# Interface substitutions in a minibinder against bacterial (d)CMP kinase

The target is a bacterial (d)CMP kinase: MWRRAMLYANMEIEKKHIITISGKPGSGKSSTADKVAEMLGYTRFSSGDMVREMLESRGMTLQEFNERAKTEHSLDREIDAKLRELRNKDDIIVDSRLGFYWLPESFKVYLDIDMDTASARIFSDMQSNKKRAKGAGMMQNLGEVNWQVRKRMQEEQKRYKTLYGVDPYDSSRFDLVVNTSRHSPQTVALTVFDEYKKWLKSKVWVPVYSEVPLGYSYKNEY

The starting minibinder is: MEMTRQEKIDKLLDLLWAVDIDGPFDPPKMSKSQRKDFKEALKIAQELGLIPDDDEELKAYDD

Co-folded model of the target and the binder:
Amino acid sequence: MWRRAMLYANMEIEKKHIITISGKPGSGKSSTADKVAEMLGYTRFSSGDMVREMLESRGMTLQEFNERAKTEHSLDREIDAKLRELRNKDDIIVDSRLGFYWLPESFKVYLDIDMDTASARIFSDMQSNKKRAKGAGMMQNLGEVNWQVRKRMQEEQKRYKTLYGVDPYDSSRFDLVVNTSRHSPQTVALTVFDEYKKWLKSKVWVPVYSEVPLGYSYKNEY
Amino acid sequence: MEMTRQEKIDKLLDLLWAVDIDGPFDPPKMSKSQRKDFKEALKIAQELGLIPDDDEELKAYDD
């Protein structure tokens, strides 16, 4: 009885005008964050930018960072402190794997993607013209990279479970889950915007899972 | 000494992590450091056959 009452009361935590966007590699976190920030007039922050700034200030390569992060918690704590400082701001959107954890008063968005699609999207998005890929073995080349992306995700899961007891790829921790495999960045951003506005007005929020294409059937309820 | 294919994949993913693998692939919005990393990532991705060879794409990141 007491546990249920405490959990129910805790689910009505104070809301801040903060959106956090997390998700799998290749899911479109940065693109979605940019578009939603533009729609709302919000300031955008990124943990990736924080890492890059730290590497530059320390004269450290990313390879050195990845190796040292396996045994040194101080590097992760520095990034986490920067994320925690954003909790005092308003009208922001934060793309970060751990933003949902450090910014609990945020609207917590998770962008999911089929991992078979993820590497193809990453490399498609690198190209300004989206020209057709050349050469035999393109699917094999993508498969090689996708396997390494999965391995890096597993290493990240292990690290954050050790540090904080949290899995950044556990979609059950979020207010909105969007499968981006078959959605345009614009459709994803519109979904986030619409659900955020509903969340702001709500007293009690039930997590939303968007598994269907967001163009017609879902949007037609508006 | 030339990197092995596996070393190229590791380097590519290290570089894309620095621009947040889903990051802003928009040269005017990138910092000088981001453009440098992304240009190297583009070059490696071309060498691995993940995107087409295109010298004009690389030039967009010289600034």

Every structure and binding outcome described here comes from computation, and none has been measured.

## Helices 1 and 3 and the connecting loops

Together, L13F, I51R and E57F are expected to weaken the complex relative to the starting design. In binder helix 1, the larger F13 meets target V145 instead of V149. Binder R51 trades packing against target F123 and Q127 for hydrogen bonds, while binder F57 cannot keep the glutamate's hydrogen bonds to target S128. Any of these changes could be responsible.

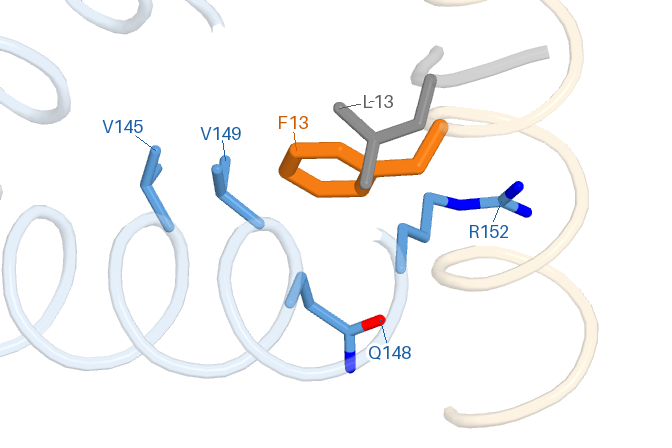
L13F beside target V145, Q148, V149 and R152, with the old side chain gray, the new one orange and target residues blue. Only one of the repeated predictions is pictured each time, with dashes for its possible hydrogen bonds; some don't hold up in repeat predictions, and the text doesn't count them.

With E57F alone, the modelled interaction loses strength against the starting design, which remains the current lead. The ring, on helix 3, rests against target M126, Q127 and K130, but the hydrogen bonds to target S128 disappear. This partly polar patch seems to suit a polar side chain better.

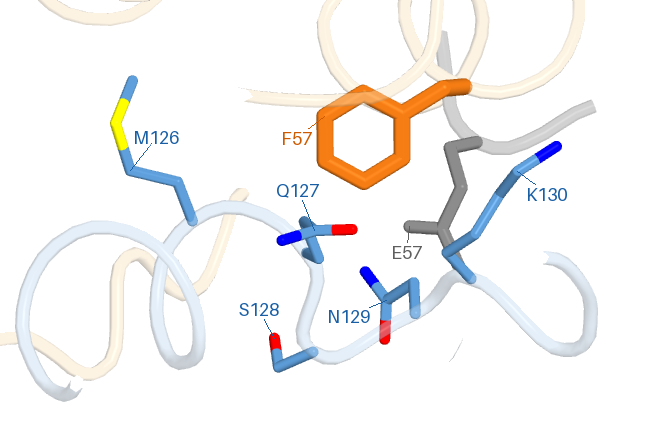
E57F beside target residues M126 to K130.

The L13N/D20H/D22S variant's predicted affinity decreases sharply, and no reliable bound structure emerges. In the current lead, both aspartates pair with target K29, and binder L13 lies against target Q148, V149 and R152. Removing two charges and a hydrophobic contact is plausibly costly, although the effects cannot be separated.

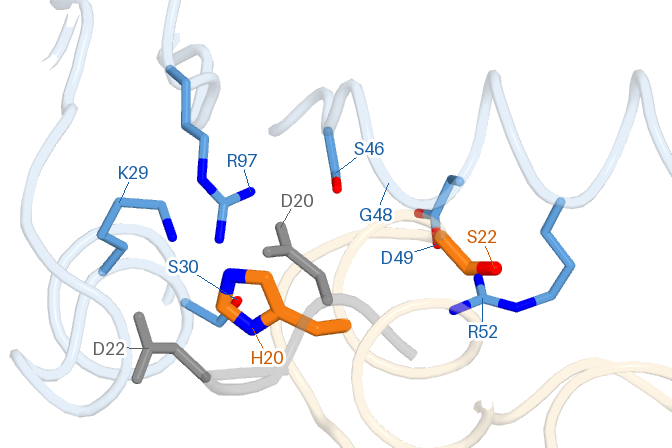
D20H and D22S laid onto the earlier design's pose, near target K29, S30, R52 and R97.

Relative to the current lead, L15I, I51L and E57H give an equivalent predicted binder and are not retained. Binder position 15 still only grazes target L62, and binder L51 preserves packing on target F123 and Q127 while adding M126. The histidine stays against target Q127 and S128 without the glutamate's hydrogen bonds, suggesting that those bonds are dispensable in this combination.

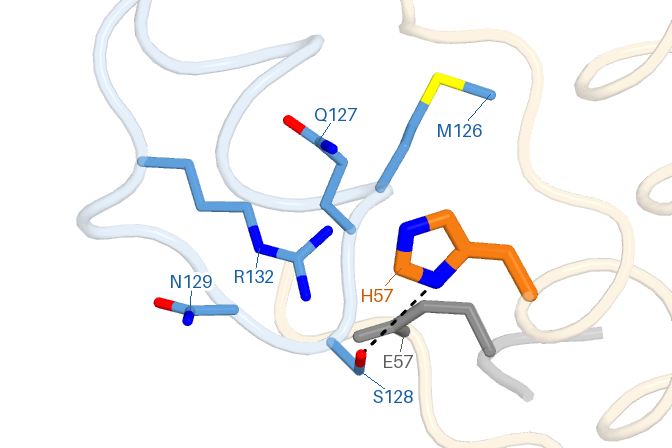
E57H beside target M126, Q127, S128 and R132.

## The acidic loop and its flanking helices

I21M is expected to strengthen the complex, and this variant becomes the current lead. Methionine keeps the isoleucine's contacts with target P25 and I122 and also reaches V149, so its longer, flexible chain probably fills this hydrophobic site better. Nearby, binder D20 and D22 gain hydrogen bonds to the target backbone at G26 and S30, respectively, although D22 gives up its salt bridge to target K29.

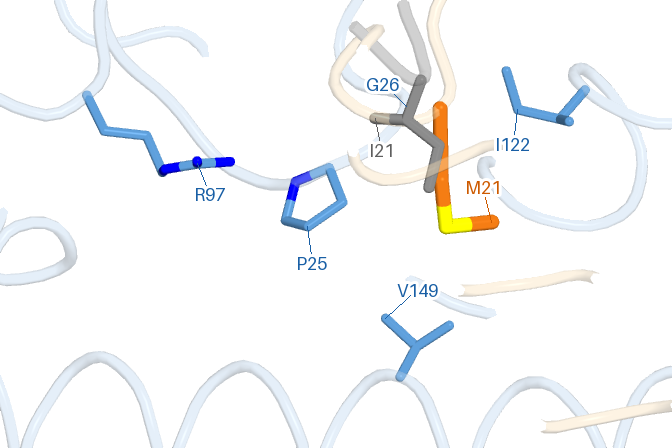
I21M among target P25, G26, R97, I122 and V149.

The interaction computed for R5V/D14H/L50M/Y61E loses much of the current lead's strength, and the binder cannot be placed with confidence. Binder R5 and D14 otherwise form salt bridges with target E144 and R152, and binder L50 nestles among target F123, N141, L142 and V145. Changes there are likelier causes than replacing binder Y61, which has no consistent target partner.

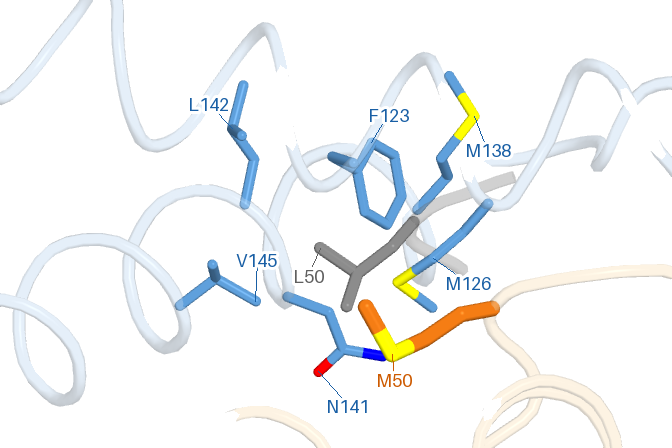
L50M among target F123, N141, L142 and V145.

For I9N/Q34Y/L48Q, predicted affinity falls steeply, leaving the bound arrangement uncertain. Asparagine puts a polar group where binder I9 rests on target E144 and Q148, and tyrosine adds bulk where binder Q34 meets target R52. Binder L48 bonds to target N141 through its backbone, so its replacement might act through the binder's own fold instead.

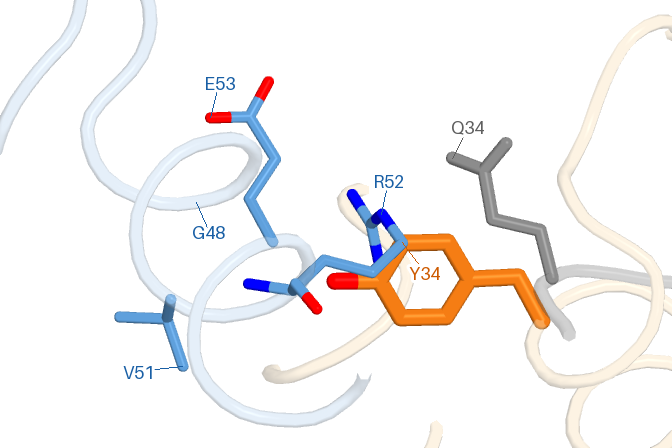
Q34Y laid onto the earlier design's pose, near target G48, V51, R52 and E53.

Compared with the current lead, D14N/D20A/M21H/F25W is modelled as a far poorer binder. Binder N14 offers target R152 a hydrogen bond in place of a salt bridge. All three substituted loop positions lose steady contact, giving up salt bridges to target K29 and R97 and packing on target P25, I122, D125, M126 and V149. This disengagement probably explains much of the decline.

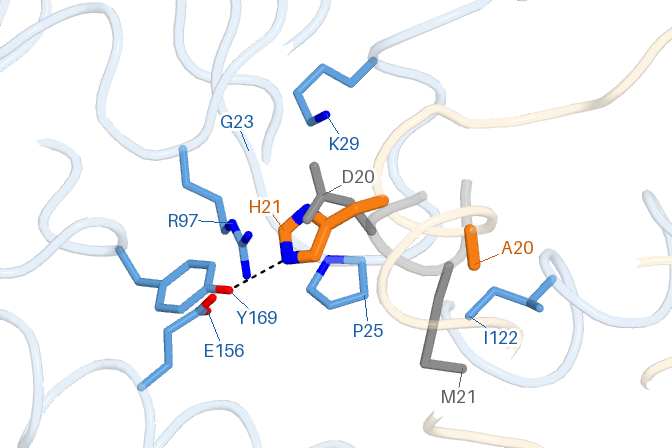
M21H and D20A, with the old binder laid onto the new pose, near target P25, K29, R97 and I122.

## The helical face and its rim

I9A alone is expected to weaken the complex greatly. Isoleucine lies against target E144 and Q148, whereas alanine scarcely reaches the latter. Farther along the helix, binder W17 loses packing on target V149 and M153 and a hydrogen bond to target E156. Despite new polar contacts elsewhere, the smaller residue appears to seat helix 1 less well in this sequence.

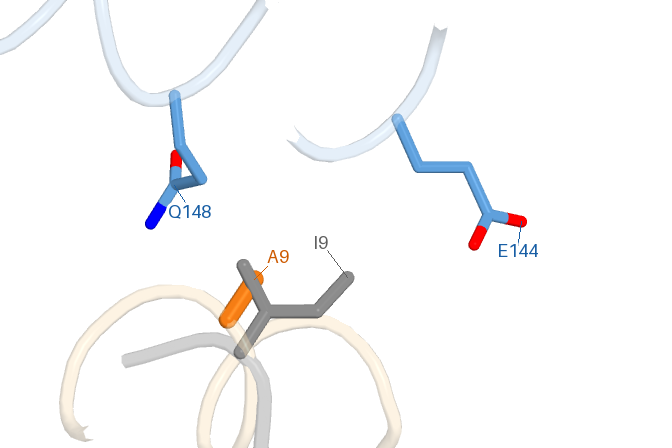
I9A beside target E144 and Q148.

With L13V, Q34K and L42F, the predicted interaction gains strength, and all three pass into the current lead. Binder V13 sits against target V145 and Q148, whereas leucine reaches Q148, V149 and R152. Binder K34 and F42 keep their predecessors' partners, target R52 and M126, and binder L16 gains contact with target I122. A better overall fit is plausible, but the contacts single out no substitution.

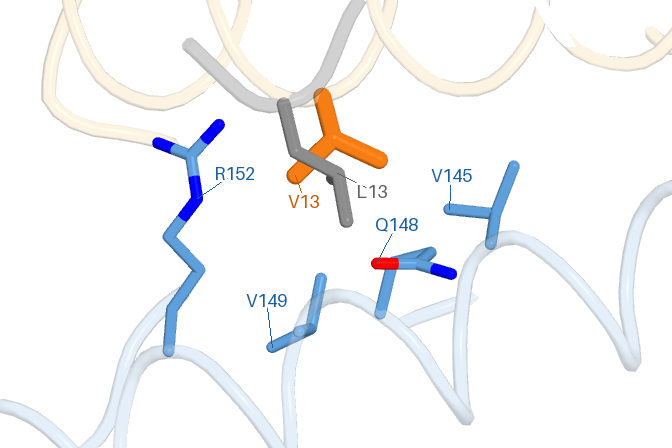
L13V beside target V145, Q148, V149 and R152.

The P52A variant's computed affinity is essentially maintained, and the current lead stands. Proline only brushes target Q127 and R132, while alanine touches target K131 and bonds to target Q127 through its backbone. These gains may be offset as binder F25 and I51 lose packing on target I122 and M126, respectively.

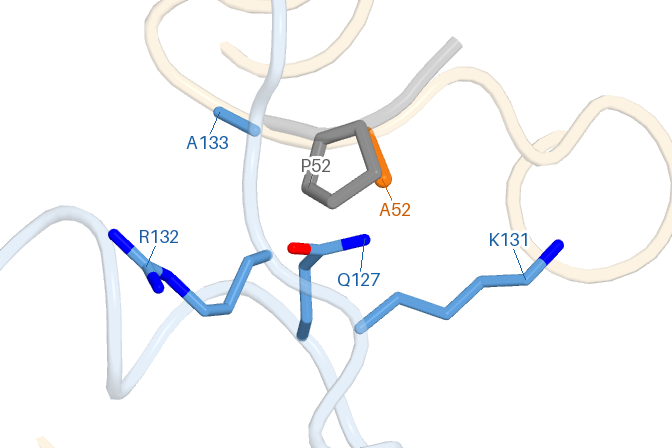
P52A beside target Q127, K131, R132 and A133.

Against the current lead, L16A, F38Y and A45L make a much poorer predicted binder, with no dependable bound structure. The original residues cover the hydrophobic patch formed by target I122, F123 and M126. Shortening the leucine could leave a cavity, while the added hydroxyl and the larger residue at binder position 45 could disturb close packing.

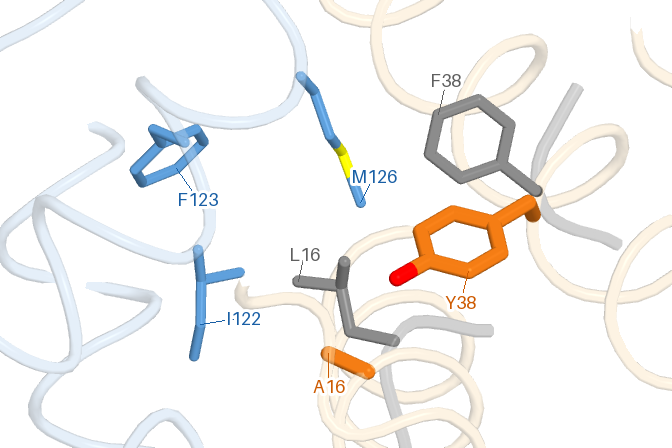
L16A and F38Y beside target I122, F123 and M126.

E57Q is expected to leave the complex about as strong as before and is not carried forward. Glutamine still lies against target Q127 and forms hydrogen bonds to the target backbone at M126 and S128. Taken with the histidine and phenylalanine variants, this suggests that polarity matters more here than negative charge.

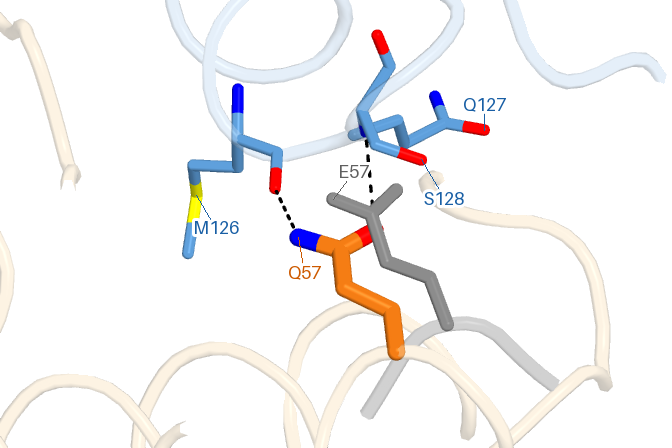
E57Q beside target M126, Q127 and S128.

The modelled interaction of the D10N variant keeps roughly the strength of the current lead, which stays in place. Both aspartate and asparagine make only glancing contact with target Q148, so the charge at binder position 10 seems to contribute little in this background.

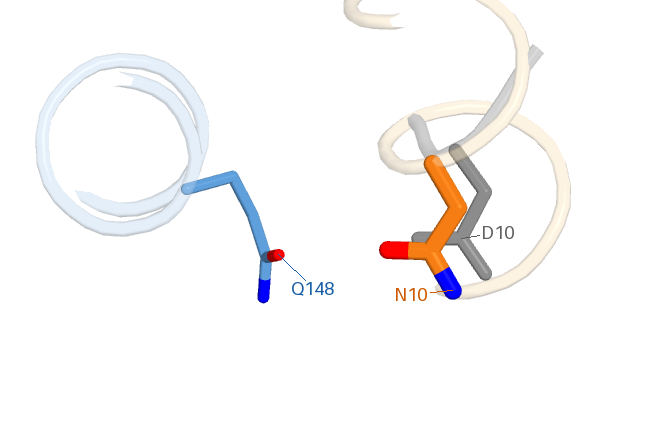
D10N beside target Q148.

## Around the target's glycine-rich loop and R52

The R5T/M21S/S33N variant's predicted affinity drops substantially. Binder T5 loses the arginine's hydrogen bond to target N141, and binder N33 retains a bond to target E56 but none to R52. Binder S21 gives up the methionine's packing on target P25, I122 and V149. The result fits a need for hydrophobic bulk at position 21, without isolating it.

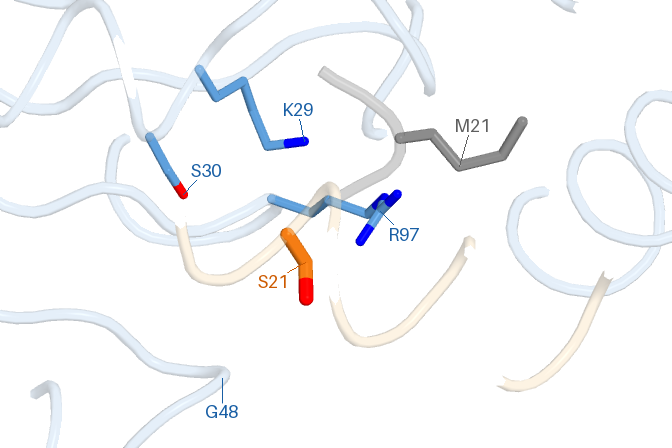
M21S, with the old binder laid onto the new pose, near target K29, S30, G48 and R97.

Relative to the current lead, I9A, A18V, V19D and D22E make a better predicted binder, and all four are kept. Binder V18 packs against target V51 and L62, where alanine offers a backbone bond to target R52. Binder D19 turns a marginal contact with that arginine into a salt bridge. Binder E22 loses the salt bridge to target K29 but extends its hydrogen bonding along the target backbone from S27 to S30, whose amide groups suit a carboxylate.

Although I9A is very damaging alone in an earlier lead, alanine here preserves contact with target E144 and V145. The intervening or accompanying substitutions may compensate for it, and nothing shows that it helps.

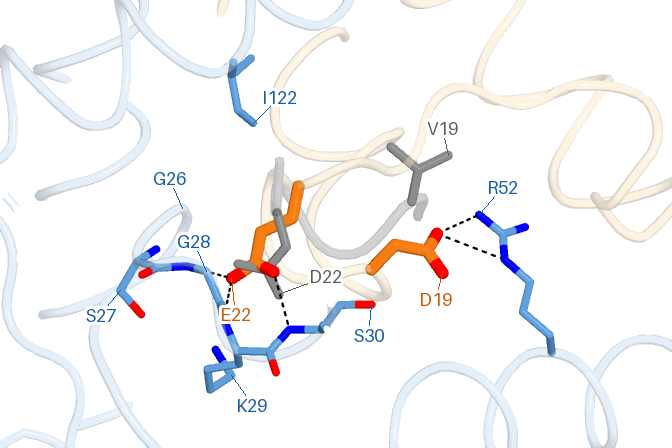
D22E and V19D beside target G26 to S30, R52 and I122.

## What the target asks of a binder

The best design overall, predicted to bind far better than the start, carries I9A, L13V, A18V, V19D, I21M, D22E, Q34K and L42F: MEMTRQEKADKLVDLLWVDDMEGPFDPPKMSKSKRKDFKEAFKIAQELGLIPDDDEELKAYDD

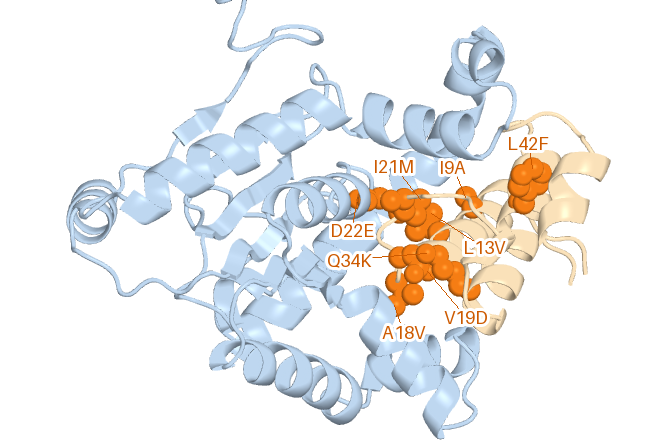
The whole final complex, with the target pale blue, the binder pale orange and side chains that differ from the start as orange spheres.

The predictions favor a binder loop that interleaves acidic and hydrophobic residues. Binder D19 pairs with target R52, binder D20 with target K29 and R97, and binder E22 with the backbone of the target's glycine-rich loop. Binder V18 covers target V51 and L62, while binder M21, the only improvement isolated as a single substitution, lies against target P25 and I122.

On helix 1, the favored design keeps R5 and D14 opposite target E144 and R152, a compact aliphatic residue at position 13, and W17 against target R97, V149 and E156. Nonpolar binder residues L12, F25, F42, A45, L50 and I51 cover target F123 and M126. Binder position 57 appears best kept polar, while positions 10 and 52 tolerate the modest changes tried.

The predictions disfavor stripping the loop of its acids, placing polar residues at binder positions 13 or 21, introducing phenylalanine at 57, and reshaping positions 16, 38 and 45 together. Most of these warnings rest on combined substitutions, and I9A shows that a change can fare very differently depending on the residues around it.